User: The target is holo-[acyl-carrier-protein] synthase from Petrotoga mobilis.

Target sequence: MIRGIGVDIVKVDRINEKNVQKILSQKEKEIYDTFKGQKRKKEYAAGRFAVKESLIKCFKRFIPYSQITVLNKQSGEPYLDEESVKYLFEKFGGNGTIHISIAHEREFAVATAVVIDED

Starting minibinder: MKFSSSSKYSKVATLPAEVAKKMLPMDDEEAEEELEKFEKELEKEGFSKEERKKIINAIKEALQ

Model: All structures and binding changes here are computed predictions, with no measurement to confirm them.

User: With the starting binder as the template, the first step pairs E51M with I59M. Binder E51 rests on target I2, and I59 grazes target V7. Should I expect binding to stay intact or change?

Model: Expect a large change for the worse. The complex cannot be placed reliably, so neither replacement can be singled out. Both are dropped.

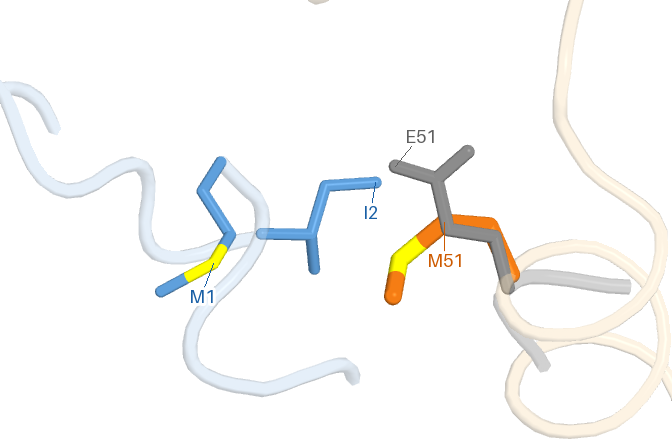
E51M near target M1 and I2, with the old side chain gray, the new one orange and target residues blue. Only one of the repeated predictions is pictured each time, with dashes for its possible hydrogen bonds; some don't hold up in repeat predictions, and the text doesn't count them.

User: Binder L24 lies against target I9 and F108. Is the L24Y variant a poorer binder than the template?

Model: Yes, it is predicted to be poorer. Tyrosine keeps both partners, but its bulk and hydroxyl may suit this hydrophobic patch less well. L24 stays.

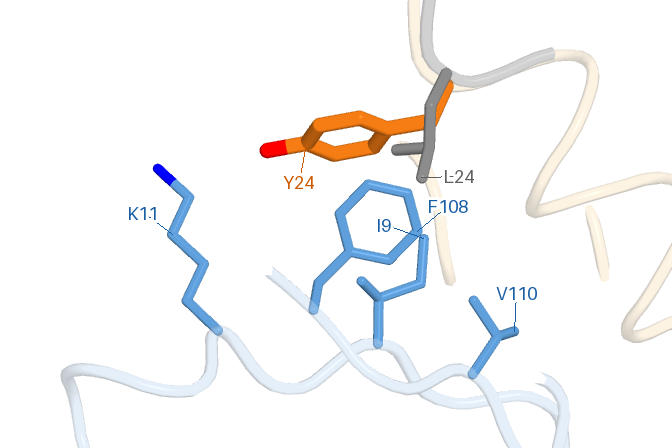
L24Y beside target I9 and F108.

User: Binder K21 touches target E105, and E51 touches target I2. After K21R and E51V, how well does it bind?

Model: Probably far less well. R21 forms a salt bridge with E105, but V51 hardly reaches I2, and binder F47 and I55 lose it. That loosening may outweigh the new charge pair. Neither replacement is kept.

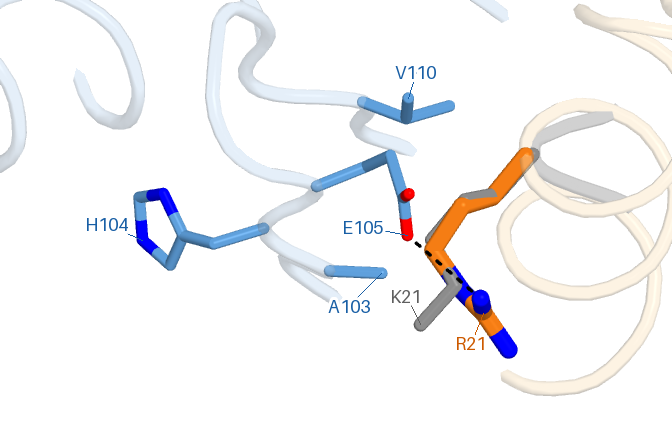
K21R near target H104 and E105.

User: Binder A17 contacts target V110 and A111, and its backbone hydrogen-bonds to target T112. Binder A58 sits on target I5. What is the net effect of A17S with A58W?

Model: A large predicted loss, with no dependable bound arrangement. Tryptophan may be too big for the space over I5, though serine could also contribute. Both alanines remain.

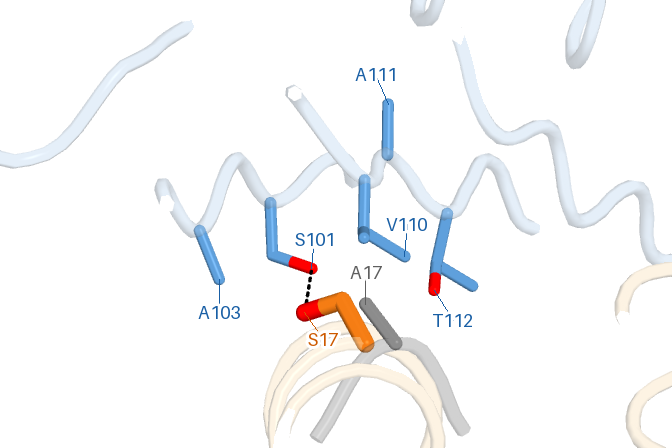
A17S near target V110, A111 and T112.

User: Binder P16 rests on target T112. Is P16Y favourable for binding?

Model: No, it is predicted to be very unfavourable. The modelled complex is too uncertain for contacts to explain why, and the template is unchanged.

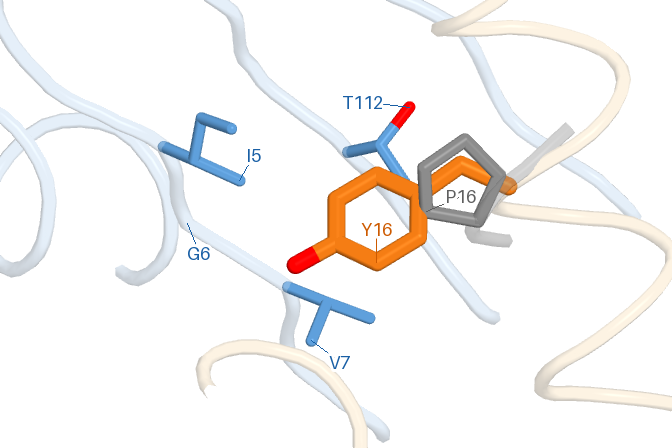
P16Y near target I5, V7 and T112.

User: Should I expect E51Q alone, at the binder's contact with target I2, to leave binding intact?

Model: Expect it to become much worse. Q51 still meets I2, but binder I55 loses that contact and Y9 loses its hydrogen bond to the backbone of target M1. Glutamine is nearly glutamate's shape, which suggests that the charge matters, perhaps in positioning helix 3. E51 stays.

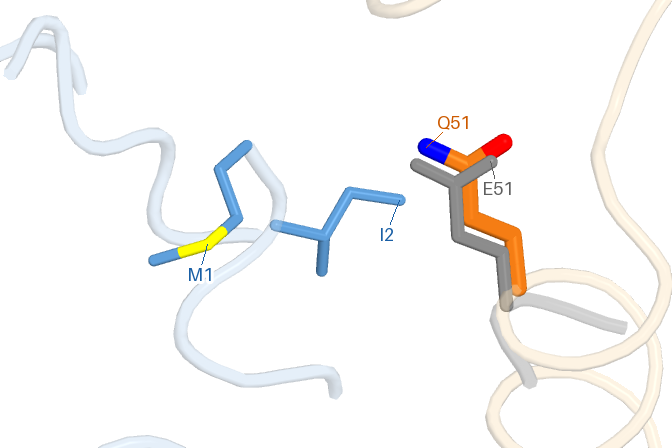
E51Q beside target M1 and I2.

User: K21W replaces the lysine lying against target E105. Is this a poorer binder?

Model: Yes, far poorer in the prediction. Tryptophan touches target E105 and V110, but contacts with target M1, I2 and K57 are lost elsewhere. Accommodating the ring may shift the binder, and K21 is retained.

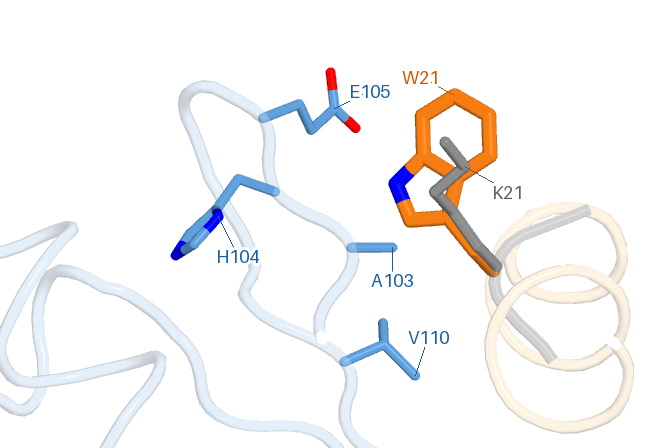
K21W near target E105 and V110.

User: Binder E51 touches target I2, and K54 hydrogen-bonds to that residue's backbone. How is binding after E51A and K54M?

Model: Probably much weaker. M54 spreads over target I2, G4 and I5 without the hydrogen bond, while A51 only brushes I2. Losing the glutamate may again be costly, though this step cannot separate the two effects. Both are discarded.

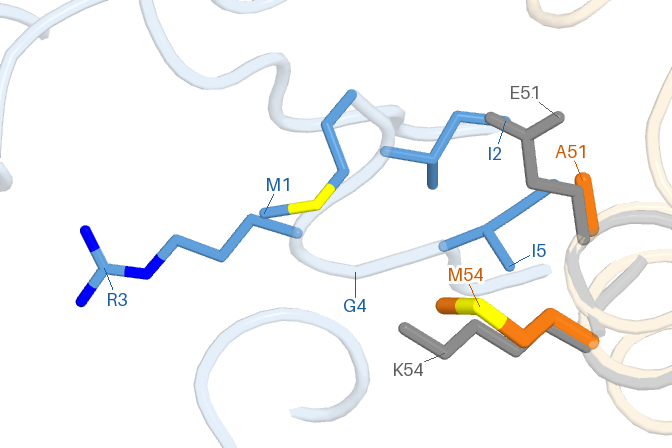
K54M and E51A near target I2, G4 and I5.

User: What is the net effect of A58V, where the binder's alanine sits on target I5?

Model: A large computed loss. Valine reaches target V7 as well, but binder F47, E51 and K54 lose their contacts with target I2. Even this modest extra bulk may push helix 3 out of place. A58 stays.

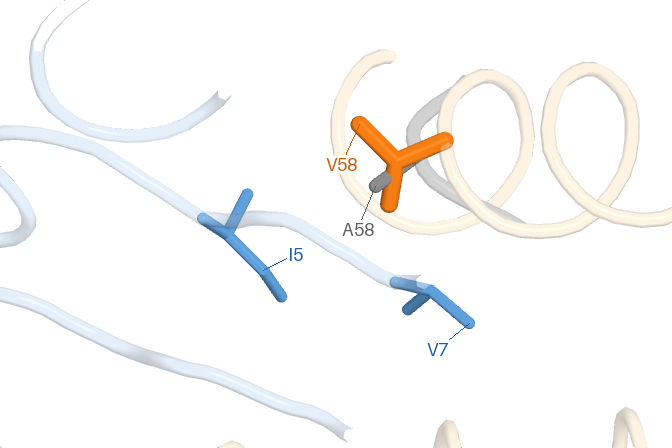
A58V beside target I5 and V7.

User: Binder V12 contacts target V114. Is V12M a favourable replacement?

Model: Yes, it is predicted to be favourable, and it enters the template. Methionine spans target I2, I5 and V114, so its flexible chain probably fills this hydrophobic patch better. The gain comes despite lost hydrogen bonds to target M1 and S101.

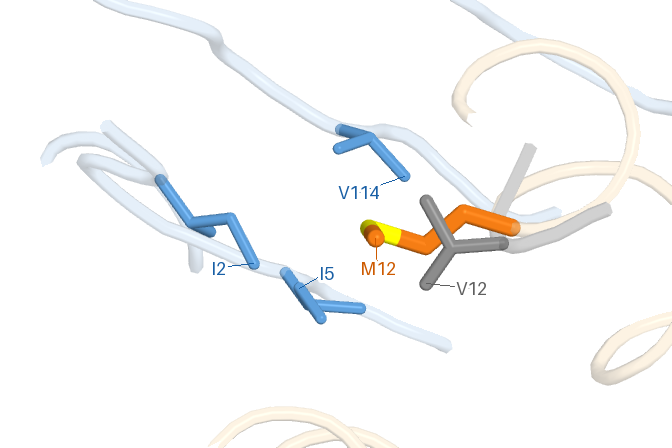
V12M among target I2, I5 and V114.

User: Binder A13 now touches target H99, I100 and T112, with a backbone hydrogen bond to T112. Should I expect A13V to change binding?

Model: Yes, expect a change for the worse. Valine keeps H99 and I100 but trades T112 for target V114, and the hydrogen bond moves to target S101. The larger side chain may seat this stretch less well. The template keeps A13.

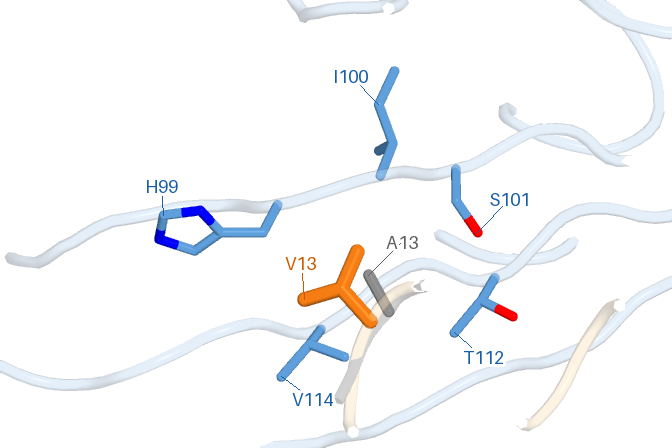
A13V near target H99, S101, T112 and V114.

User: Binder Y9 lies on target H99 and I116. Is the Y9L variant a poorer binder?

Model: No, it is modelled as about equivalent. Leucine keeps both partners, suggesting that the aromatic ring is dispensable. With no clear gain, Y9 stays.

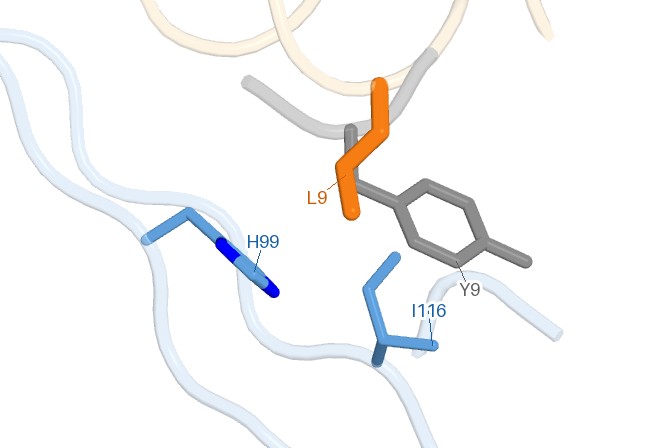
Y9L beside target H99 and I116.

User: How well does it bind after A13Y, replacing the alanine against target H99, I100 and T112?

Model: Probably far less well. Tyrosine touches target H99 and V114, loses I100 and T112, and bonds through its backbone to target S101. The ring seems too large for this site and is not adopted.

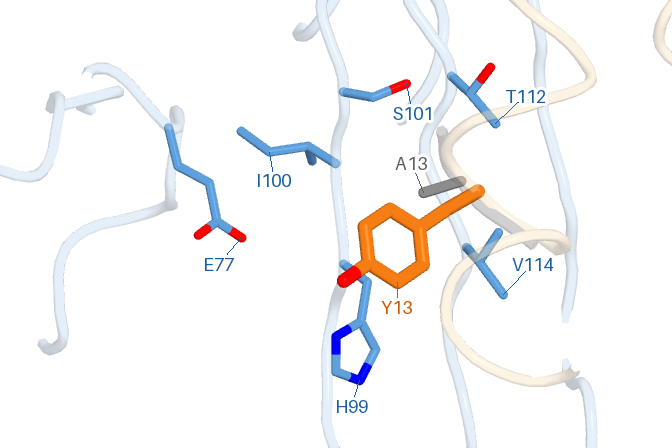
A13Y near target H99, S101 and V114.

User: Binder M12 spans target I2, I5 and V114, while A62 meets target V7 and I9. What is the net effect of M12V with A62I?

Model: A large predicted loss, with no trustworthy placement of the binder. Undoing the methionine gain probably contributes, and isoleucine may crowd position 62. The template stands.

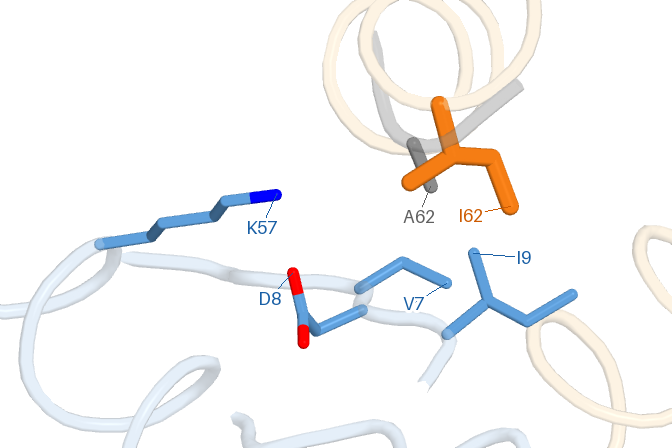
A62I near target V7 and I9.

User: Is M12L favourable, at that same patch of target I2, I5 and V114?

Model: No, it is computed to be unfavourable. Leucine reaches all three, but binder Y9 and A13 lose contact with target H99. Its branched shape may seat helix 1 differently, and M12 remains.

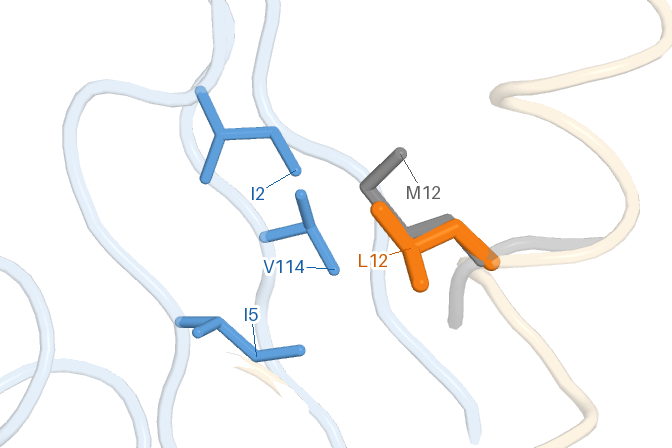
M12L among target I2, I5 and V114.

User: Should I expect L24M, where the binder meets target I9 and F108, to leave binding intact?

Model: No, expect it to worsen. Methionine has the same partners, so the contacts offer little explanation, although binder A13 rests less on target T112. Leucine is kept.

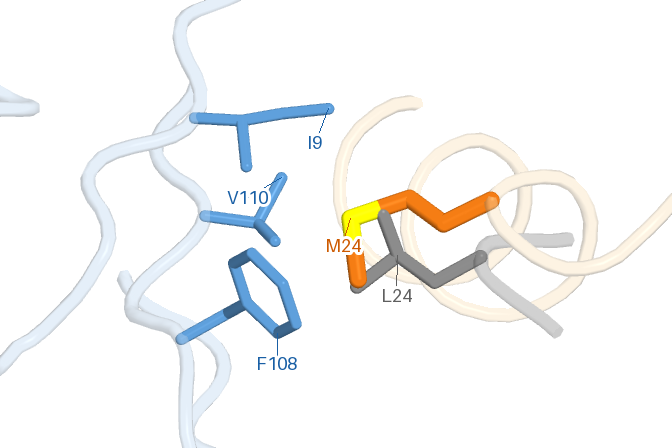
L24M beside target I9 and F108.

User: The backbone of binder A17 hydrogen-bonds to target T112, and L63 touches target I9. Do A17H and L63Y make a poorer binder?

Model: Yes, a far poorer one by prediction. H17 hydrogen-bonds to target S101 and touches I102, A103 and V110, but the bond to T112 is gone. Y63 still meets I9. Either larger ring could disturb the fit, and neither is kept.

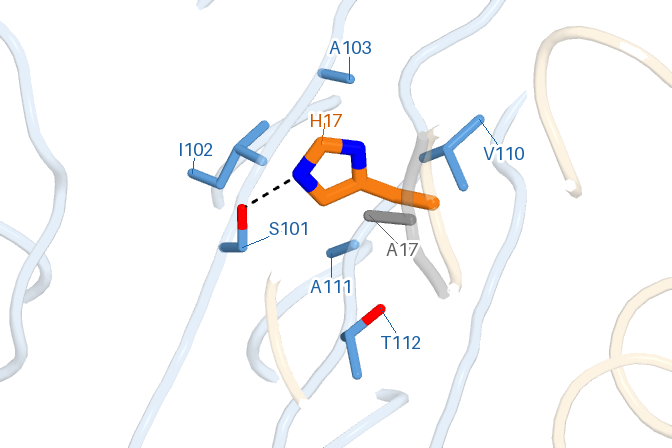
A17H near target S101, A103, V110 and T112.

User: How is binding after M12S, which replaces the methionine on target I2, I5 and V114?

Model: Probably much weaker. Serine only skims target I5, T112 and V114, and is presumably too short and polar to cover the patch. M12 stays.

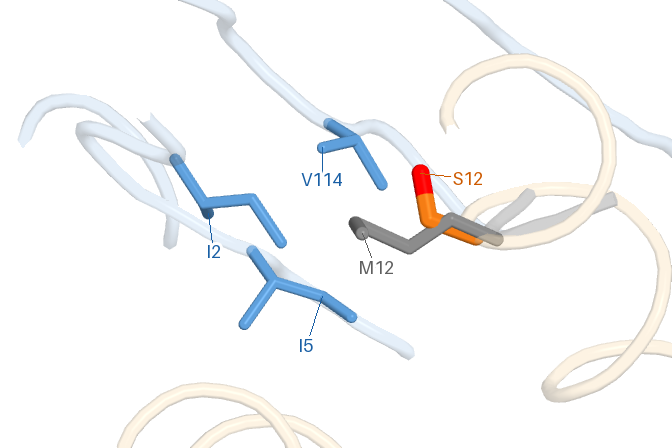
M12S near target I2, I5 and V114.

User: Binder A13 contacts target H99, I100 and T112, and P16 also rests on T112. What is the net effect of A13V with P16M?

Model: A predicted net gain, and both join the template. V13 touches target H99, I100, S101 and V114 while keeping the backbone hydrogen bond to T112. M16 bridges target I5 and T112, and binder S10 gains a hydrogen bond to H99, although M12 loses target I2 and A17 its bond to T112. Since A13V alone was unfavourable, methionine probably supplies the gain or lets valine fit, but no step tests P16M alone.

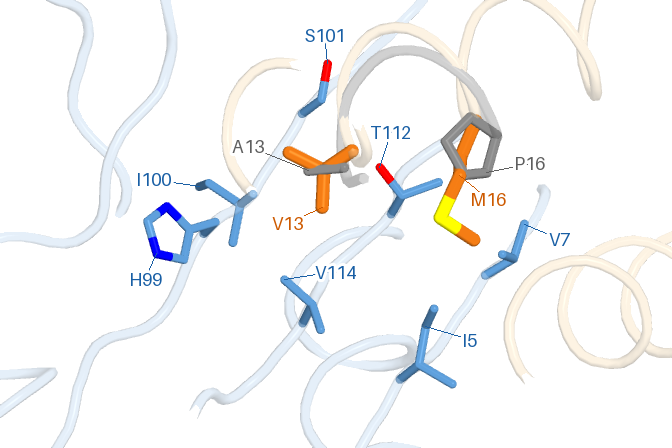
A13V and P16M near target I5, H99, S101, T112 and V114.

User: Which design is best overall?

Model: The one carrying V12M, A13V and P16M. It is predicted to bind far better than the start, with a confidently modelled interface.

Final sequence: MKFSSSSKYSKMVTLMAEVAKKMLPMDDEEAEEELEKFEKELEKEGFSKEERKKIINAIKEALQ

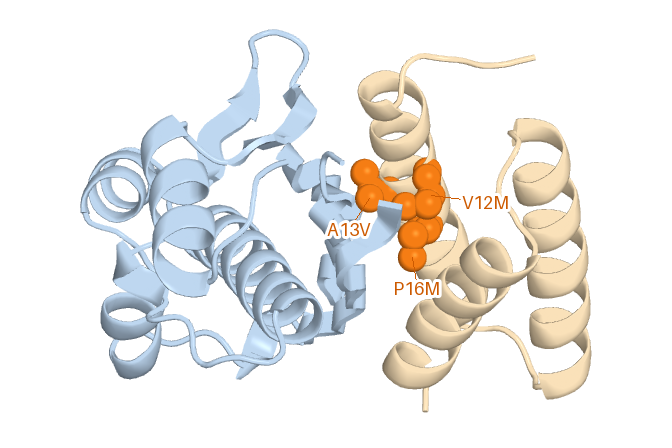
The final complex, with the target pale blue, the binder pale orange and the side chains changed by V12M, A13V and P16M as orange spheres.

User: What does this target want from a binder?

Model: The predictions favour hydrophobic side chains of the right size, laid across the target's strands by two helices. On binder helix 1, that means methionine at 12 against target V114, and valine at 13 together with methionine at 16, covering target H99 to S101, T112 and I5. Position 9 accepts tyrosine or leucine against target H99 and I116, with S10 hydrogen-bonding nearby. Lysine at 21 by target E105 and leucine at 24 on target I9 and F108 fare best among the residues tried.

On helix 3, they favour keeping glutamate at 51 by target I2 and a small alanine at 58 over target I5. Binder I55, A62 and L63 complete the contact along target I5, V7 and I9, though none is varied alone.

They argue against a short polar residue at 12, extra bulk at 58 and losing the charge at 51. Every step that introduces an aromatic ring is also predicted to weaken binding, even when it adds contacts, so a new contact appears useful only if the rest of the binder stays well seated.